Editing a minibinder against a Cellulomonas DUF1540 protein

The target, from a Cellulomonas DUF1540 domain-containing protein: MSTLMDMPAVAECSVAGCSYNDHSHCHAAAVNIGGATGDAQCTTFFPLGTKGGLDKVITHVGACQRAECVHNTSLECTAESIRVGAGHEEADCLTFSPR

The starting design, an 89-residue minibinder: HNPSAELLLKQLEKMTDPAEARTLKLNVKEYLKEEKELSGGEKKIDIELFEEEAKKFIKEAFSGKLSKKERRKKIREFKKKLRKYLFNQ

Predicted starting complex, target first:
């Protein structure tokens, strides 16, 4: 398995309602991109009403379950970076590009 | 009171598949590293043991051999261990 630092970064997250979001940045160490159908979703999204996570961190994509994405190779993202924001769901991978 | 630790515990309760569980493991691991560094080494946090216990939990809970009731029991048992790691028990 590739190291977390070799995985693409989450360059921006505009989902202000997520407990990991602070000033348009994610404070989780890693996120999972998933969803069964439709738009790819950040399944690490969690709206607790309080903020948490790591103080200083660059968030990386830990895994991506959307094998139909042009950036997905063997359940790993190969994009340079991703952006997370509202789409059809509250927290979508805005970089998702299905074949 | 530790909202970051509570967030990790609550994410354990909501997970439905092994990819989410592996992501949670990474997030807990990095949280524990930060706690150890901030303590200047005073906290005795065995991150390697946590990772081994987490890997075992993921294999057992998501092996496909467990009923929903059995998986919930495994999650409840691991939550007790995770709480000890997160709150330095």
């Amino acid at each position: 398995m590739s190291t977390l630092m070799d995985m693409p970064a989450v360059a921006e997250c505009s989902v202000a309602g997520c407990s990991y979001n602070d000033h348009s940045h994610c404070h989780a160490a890693a996120v999972n991109i998933g969803g069964a159908t439709g738009d790819a979703q950040c399944t690490t999204f969690f709206p607790l009403g309080t903020k948490g996570g790591l103080d200083k961190v660059i968030t990386h994509v830990g895994a991506c379950q959307r094998a139909e994405c042009v950036h997905n190779t063997s359940l790993e993202c190969t994009a340079e970076s991703i952006r997370v924001g509202a789409g059809h769901e509250e927290a979508d991978c805005l970089t998702f590009s299905p074949r | 009171h530790n909202p970051s630790a509570e967030l990790l515990l609550k994410q354990l309760e909501k997970m439905t598949d092994p990819a989410e569980a592996r992501t949670l493991k990474l997030n807990v691991k990095e949280y524990l590293k930060e706690e150890k560094e901030l303590s200047g080494g005073e906290k005795k946090i065995d991150i390697e043991l946590f990772e081994e216990e987490a890997k075992k939990f993921i294999k057992e809970a998501f092996s496909g051999k467990l009923s929903k009731k059995e998986r919930r029991k495994k999650i409840r048992e691991f939550k007790k261990k995770l709480r000890k790691y997160l709150f330095n028990q």

The site consisted mostly of loops. The binder's first helix lay against a hydrophobic patch formed by target Tyr20, Phe46 and Leu48. Its second helix followed target Ala29 to Asn32, reaching target Gln65 at one end and Leu54 at the other. Every structure and binding outcome here was computed, with nothing measured experimentally.

The first variant changed serine 4 to alanine, glutamate 20 to leucine, glutamate 30 to leucine and tyrosine 31 to glutamine. The predicted effect was strongly negative. Alanine lacks the hydroxyl of binder Ser4, which had hydrogen-bonded to the backbone of target Gly53. However, the variant could not be placed reliably, leaving the cause uncertain. The start remained the running best.

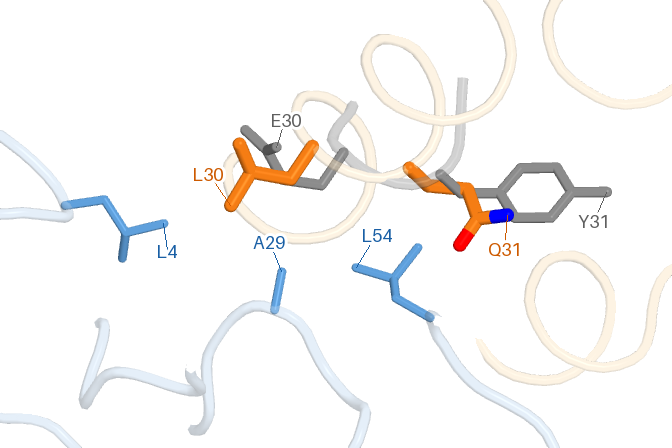
Glutamate 30 to leucine and tyrosine 31 to glutamine near target Leu4, Ala29 and Leu54, with old side chains gray, new ones orange and target residues blue. Dashes in these pictures mark polar contacts in a single prediction; some don't hold up in repeat predictions, and the text doesn't count them.

Changing lysine 59 to arginine left predicted binding essentially unchanged. Both side chains are positive, and neither made lasting contact with the target from the third helix. The edit was not kept.

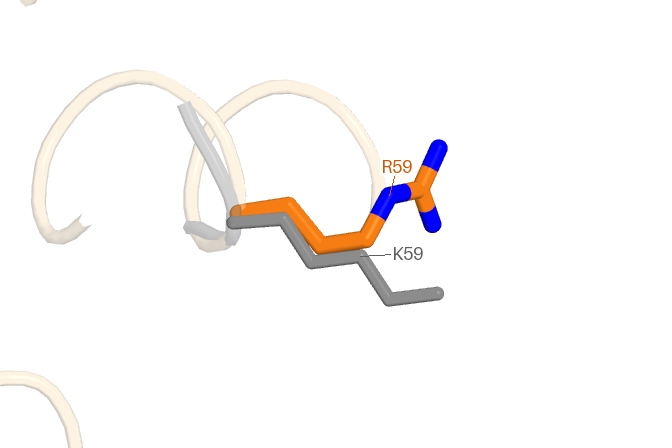
Lysine 59 to arginine, with no target residue near enough to draw.

Proline 3 to tyrosine, threonine 23 to isoleucine and asparagine 27 to valine together greatly reduced predicted binding. Binder Tyr3 reached target Lys51 and Gly52, but Ile23 exchanged contacts with target Val31 and Asn32 for Gly62. Binder Val27 lost the asparagine's hydrogen bonds to the backbone of target Ala29 and Ala30, and contacts with target Gln65 disappeared, suggesting a poorer fit for the second helix.

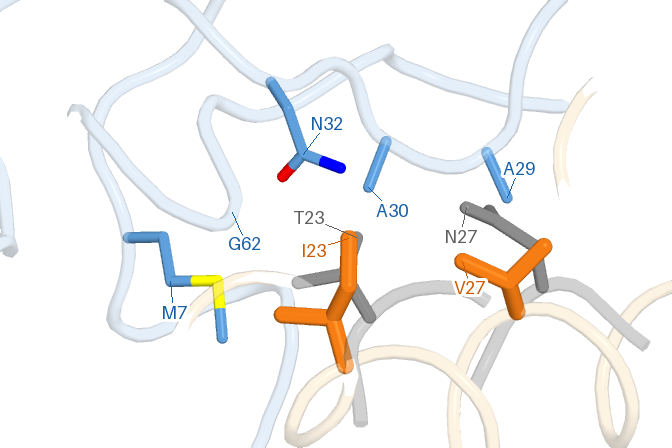
Threonine 23 to isoleucine and asparagine 27 to valine near target Ala29, Ala30 and Gly62, with the old binder overlaid on the new pose.

Next came serine 4 to leucine, aspartate 17 to asparagine, asparagine 27 to isoleucine and glutamate 34 to lysine. This set was expected to reduce affinity. Binder positions 4 and 27 traded hydrogen bonds to the target backbone for nonpolar contact, and Asn17 only grazed target Gln65, formerly a hydrogen-bond partner. Leaving those polar groups unpaired may explain the cost.

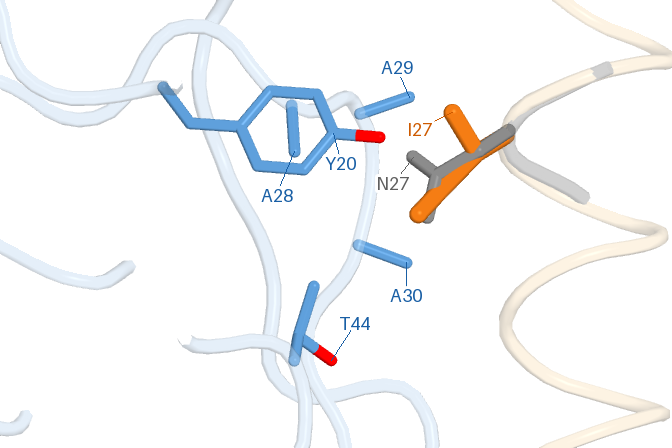
Asparagine 27 to isoleucine beside target Ala28, Ala29 and Ala30.

With leucine 7 to tyrosine, threonine 23 to tyrosine and glutamate 30 to lysine, predicted binding fell sharply. Binder Leu7 had nestled among target Ser19, Tyr20, Phe46, Leu48 and Gly52, and binder Thr23 against target Ala30 to Asn32. Aromatic rings may have crowded these spaces, though no dependable arrangement emerged to show it.

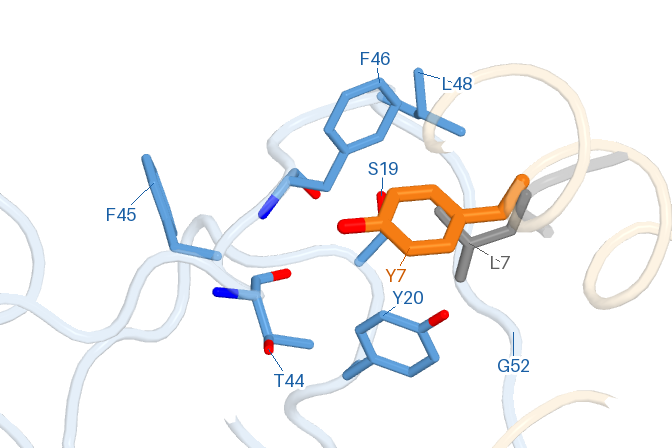
Leucine 7 to tyrosine, overlaid on the earlier pose, near target Tyr20, Phe46 and Leu48.

Threonine 23 to valine was tried alone, and the predicted effect was positive. Valine kept the contacts with target Ala30, Val31 and Asn32 and added Gly62. Binder Glu20 also gained a hydrogen bond to target Thr43, and binder Tyr31 settled against target Leu54. Valine has nearly threonine's shape, with a methyl replacing the hydroxyl, so this spot apparently preferred a nonpolar group without extra bulk. The variant became the running best.

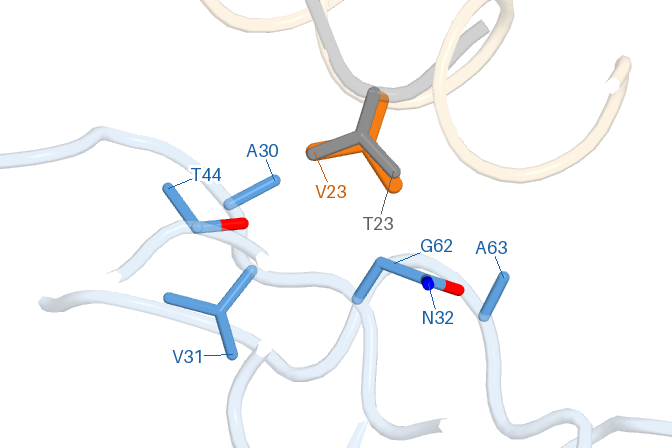
Threonine 23 to valine among target Ala30, Val31, Asn32 and Gly62.

On that background, leucine 7 to tyrosine alone reduced predicted binding. The tyrosine kept leucine's neighbors and added hydrogen bonds to target Ser19 and Thr50. Elsewhere, binder Lys10 lost contact with target Leu48, Lys14 with target Phe46, and Glu20 lost its bond to target Thr43. Accommodating the ring probably cost more across the interface than it gained locally.

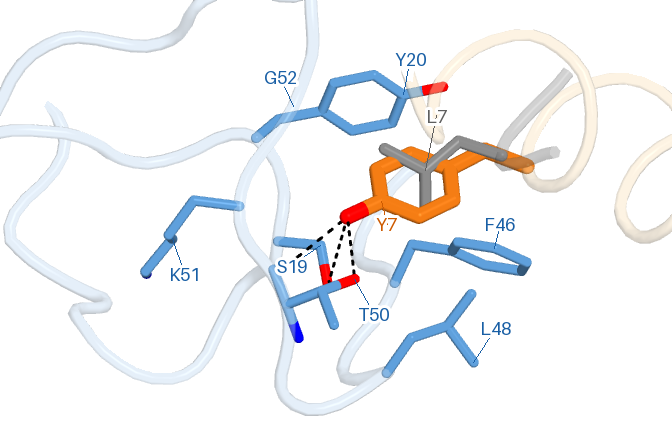
Leucine 7 to tyrosine near target Ser19, Tyr20, Phe46 and Thr50.

For lysine 14 to isoleucine, valine 23 to tyrosine and asparagine 27 to valine, the predicted effect was strongly negative. Binder Lys14 had hydrogen-bonded to the backbone of target Phe45, and Asn27 to that of target Ala29 and Ala30. Their replacements have no side-chain donors, and tyrosine may have overfilled position 23, but the modelled complex was too uncertain to tell.

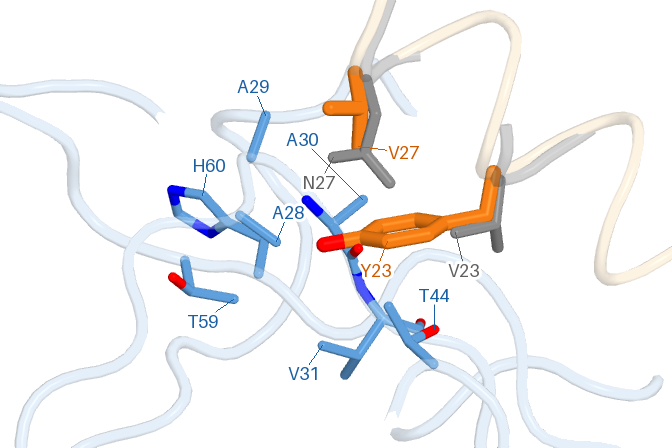
Valine 23 to tyrosine and asparagine 27 to valine, overlaid on the earlier pose, beside target Ala28 to Val31.

Alanine 19 to arginine, glutamate 20 to aspartate and arginine 22 to serine had a roughly neutral predicted effect. Binder Arg19 still rested on target Gln65, and the shorter Asp20 hydrogen-bonded to target Asn32 as well as Thr43. Binder Arg22 had had little contact to lose. This end of the second helix seemed tolerant, but the edits were not carried forward.

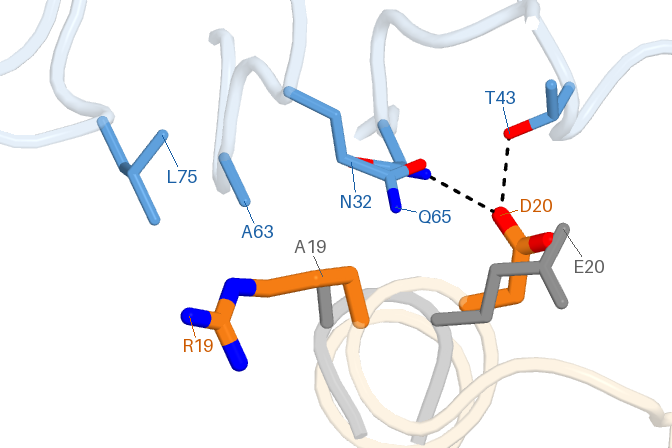
Alanine 19 to arginine and glutamate 20 to aspartate near target Asn32, Thr43 and Gln65.

Another variant combined leucine 7 to isoleucine, aspartate 17 to arginine, leucine 26 to alanine and glutamate 34 to isoleucine. Predicted binding was reduced. Here binder Ile7 missed target Phe46 and Leu48, Arg17 lost the hydrogen bond to target Gln65, and the small Ala26 scarcely reached target Ala30. Any of these losses could have contributed.

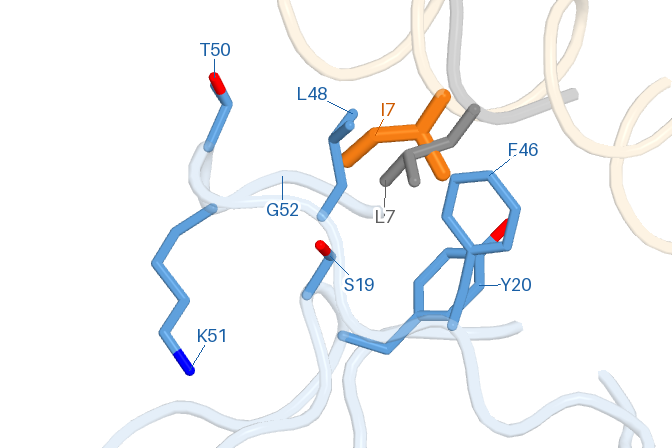
Leucine 7 to isoleucine near target Tyr20, Phe46 and Leu48.

Glutamine 11 to lysine, lysine 14 to glycine, alanine 19 to valine and leucine 26 to lysine were expected to reduce affinity greatly. Binder Gln11 had hydrogen-bonded to target Tyr20, and Leu26 had covered target Ala30. Glycine can loosen a helix and lysine is costly to bury, but without a trustworthy placement these remained possibilities.

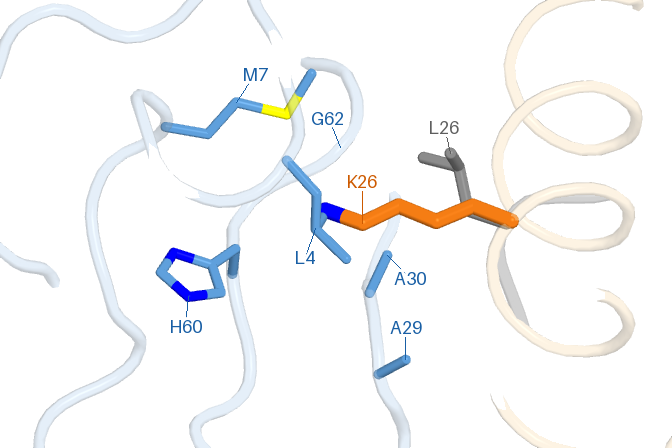
Leucine 26 to lysine, overlaid on the earlier pose, near target Leu4, Met7 and Ala30.

With lysine 10 to alanine, glutamine 11 to glutamate, aspartate 17 to serine and leucine 38 to lysine, predicted binding improved. Binder Ala10 still touched target Phe46, while Glu11 and Ser17 preserved the hydrogen bonds to target Tyr20 and Gln65, respectively. Glutamate may accept the tyrosine's hydrogen bond more strongly. Binder Lys38 brushed target Asp55, perhaps offsetting that residue's new closeness to the similarly charged binder Glu34. No edit could be credited alone, and all four entered the running best.

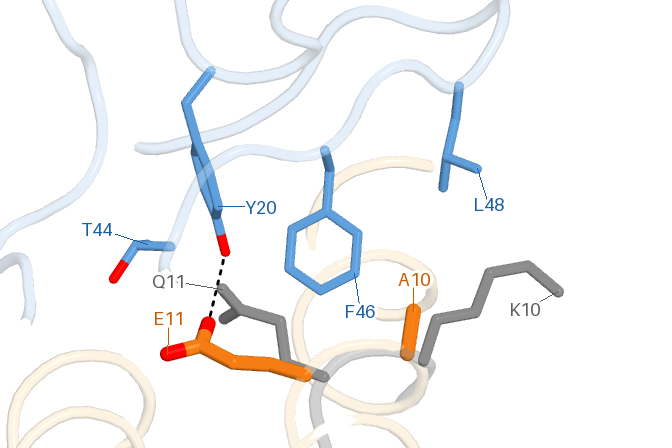
Glutamine 11 to glutamate and lysine 10 to alanine beside target Tyr20, Phe46 and Leu48.

Leucine 7 to phenylalanine, glutamate 11 to valine, glutamate 20 to glutamine and glutamate 30 to leucine had a large negative predicted effect. The new contacts could not be assigned. Plausibly, a ring at binder position 7 and the loss of Glu11's bond to target Tyr20 disturbed the same patch.

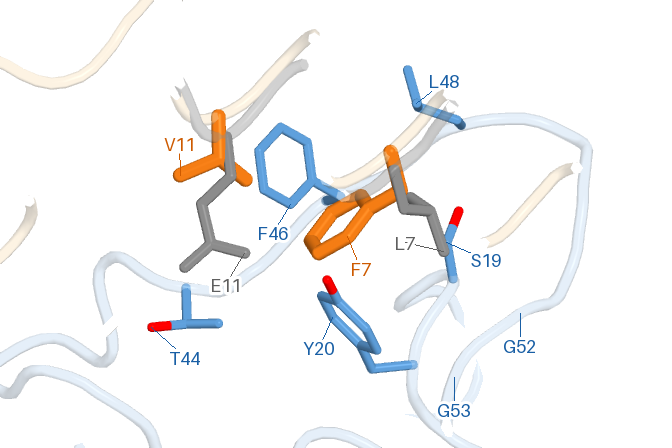
Leucine 7 to phenylalanine and glutamate 11 to valine, overlaid on the earlier pose, near target Tyr20 and Phe46.

Serine 4 to leucine, leucine 7 to methionine, leucine 8 to tyrosine and valine 23 to methionine came next. Predicted binding was greatly reduced, and the binder's position was unresolved. Leucine could not supply serine's hydrogen bond to target Gly53, and methionine may have been too long for the space binder Val23 had occupied.

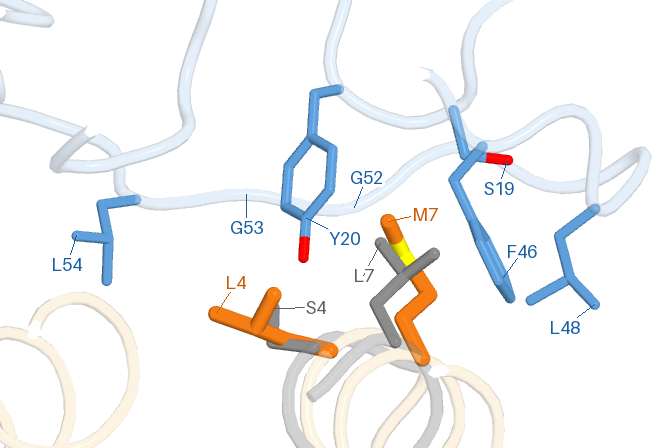
Leucine 7 to methionine and serine 4 to leucine near target Tyr20, Phe46 and Gly53.

Leucine 7 to isoleucine, lysine 25 to valine and leucine 26 to isoleucine were together expected to enhance affinity. This time binder Ile7 kept all of leucine's partners, including target Phe46 and Leu48. Binder Ile26 stayed against target Leu4 and Ala30, position 25 remained off the interface, and Glu30 shifted from target Leu4 to Leu54. Such similar contacts did not clearly explain the gain. All three edits joined the running best.

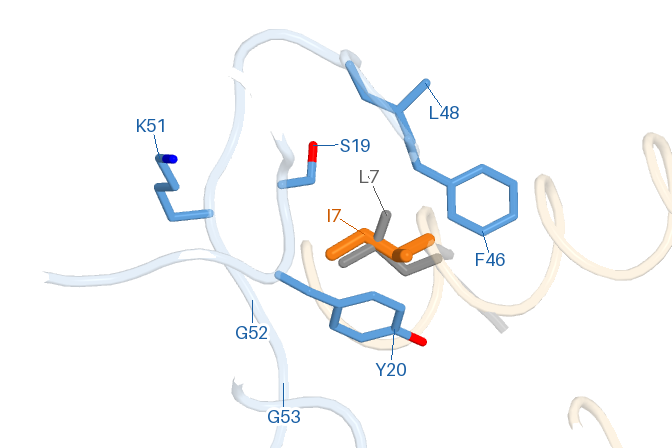
Leucine 7 to isoleucine among target Ser19, Tyr20, Phe46, Leu48 and Gly52.

For proline 3 to alanine, serine 4 to asparagine and isoleucine 7 to leucine, the predicted effect was negative. Binder Asn4 retained the hydrogen bond to target Gly53, and Leu7 had the same partners as isoleucine. Farther away, binder Glu30 lost its packing with target Leu54, and Glu34 with target Asp55. The binder may have shifted slightly, but the responsible edit was unclear.

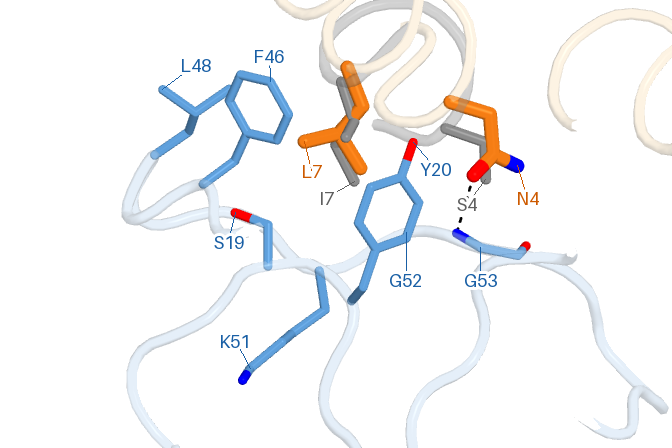
Isoleucine 7 to leucine and serine 4 to asparagine near target Tyr20, Phe46 and Gly53.

The overall best design therefore carried Ile7, Ala10, Glu11, Ser17, Val23, Val25, Ile26 and Lys38. Its predicted binding was greatly improved over the start, with a confidently modelled interface.

Its sequence: HNPSAEILLAELEKMTSPAEARVLVINVKEYLKEEKEKSGGEKKIDIELFEEEAKKFIKEAFSGKLSKKERRKKIREFKKKLRKYLFNQ

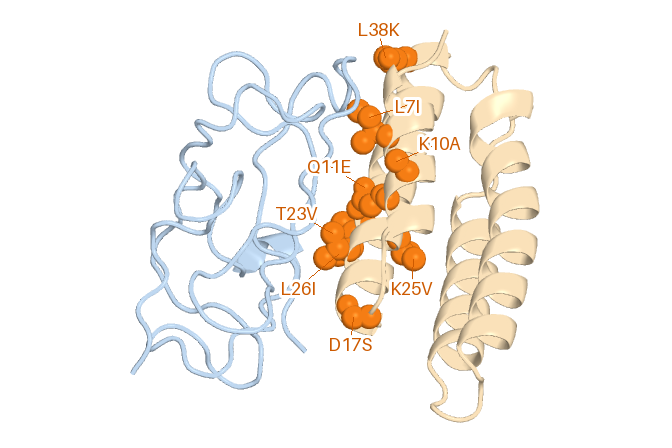
The final complex, with the target pale blue, the binder pale orange and side chains differing from the start as orange spheres.

The predictions favored a binder with compact aliphatic side chains at the center of the interface. Position 7 suited isoleucine or leucine against target Tyr20, Phe46 and Leu48, although isoleucine was never tested alone and appeared in both a gain and a loss. Position 23 suited valine against target Ala30 to Asn32, the only gain traced to a single edit. Position 26 suited isoleucine or leucine over target Ala30.

Around these, the predictions favored hydrogen-bonding side chains: binder Ser4 for the backbone of target Gly53, Asn27 for that of target Ala29 and Ala30, and Lys14 for that of target Phe45. Glutamate or glutamine at 11 served target Tyr20, serine or aspartate at 17 served target Gln65, and either acidic residue at 20 served target Thr43. The changes to avoid were aromatic rings at 7, anything larger than valine at 23, and nonpolar replacements at 4 or 27. Of these, only tyrosine at 7 was tested alone, so the rest were inferred from combined edits.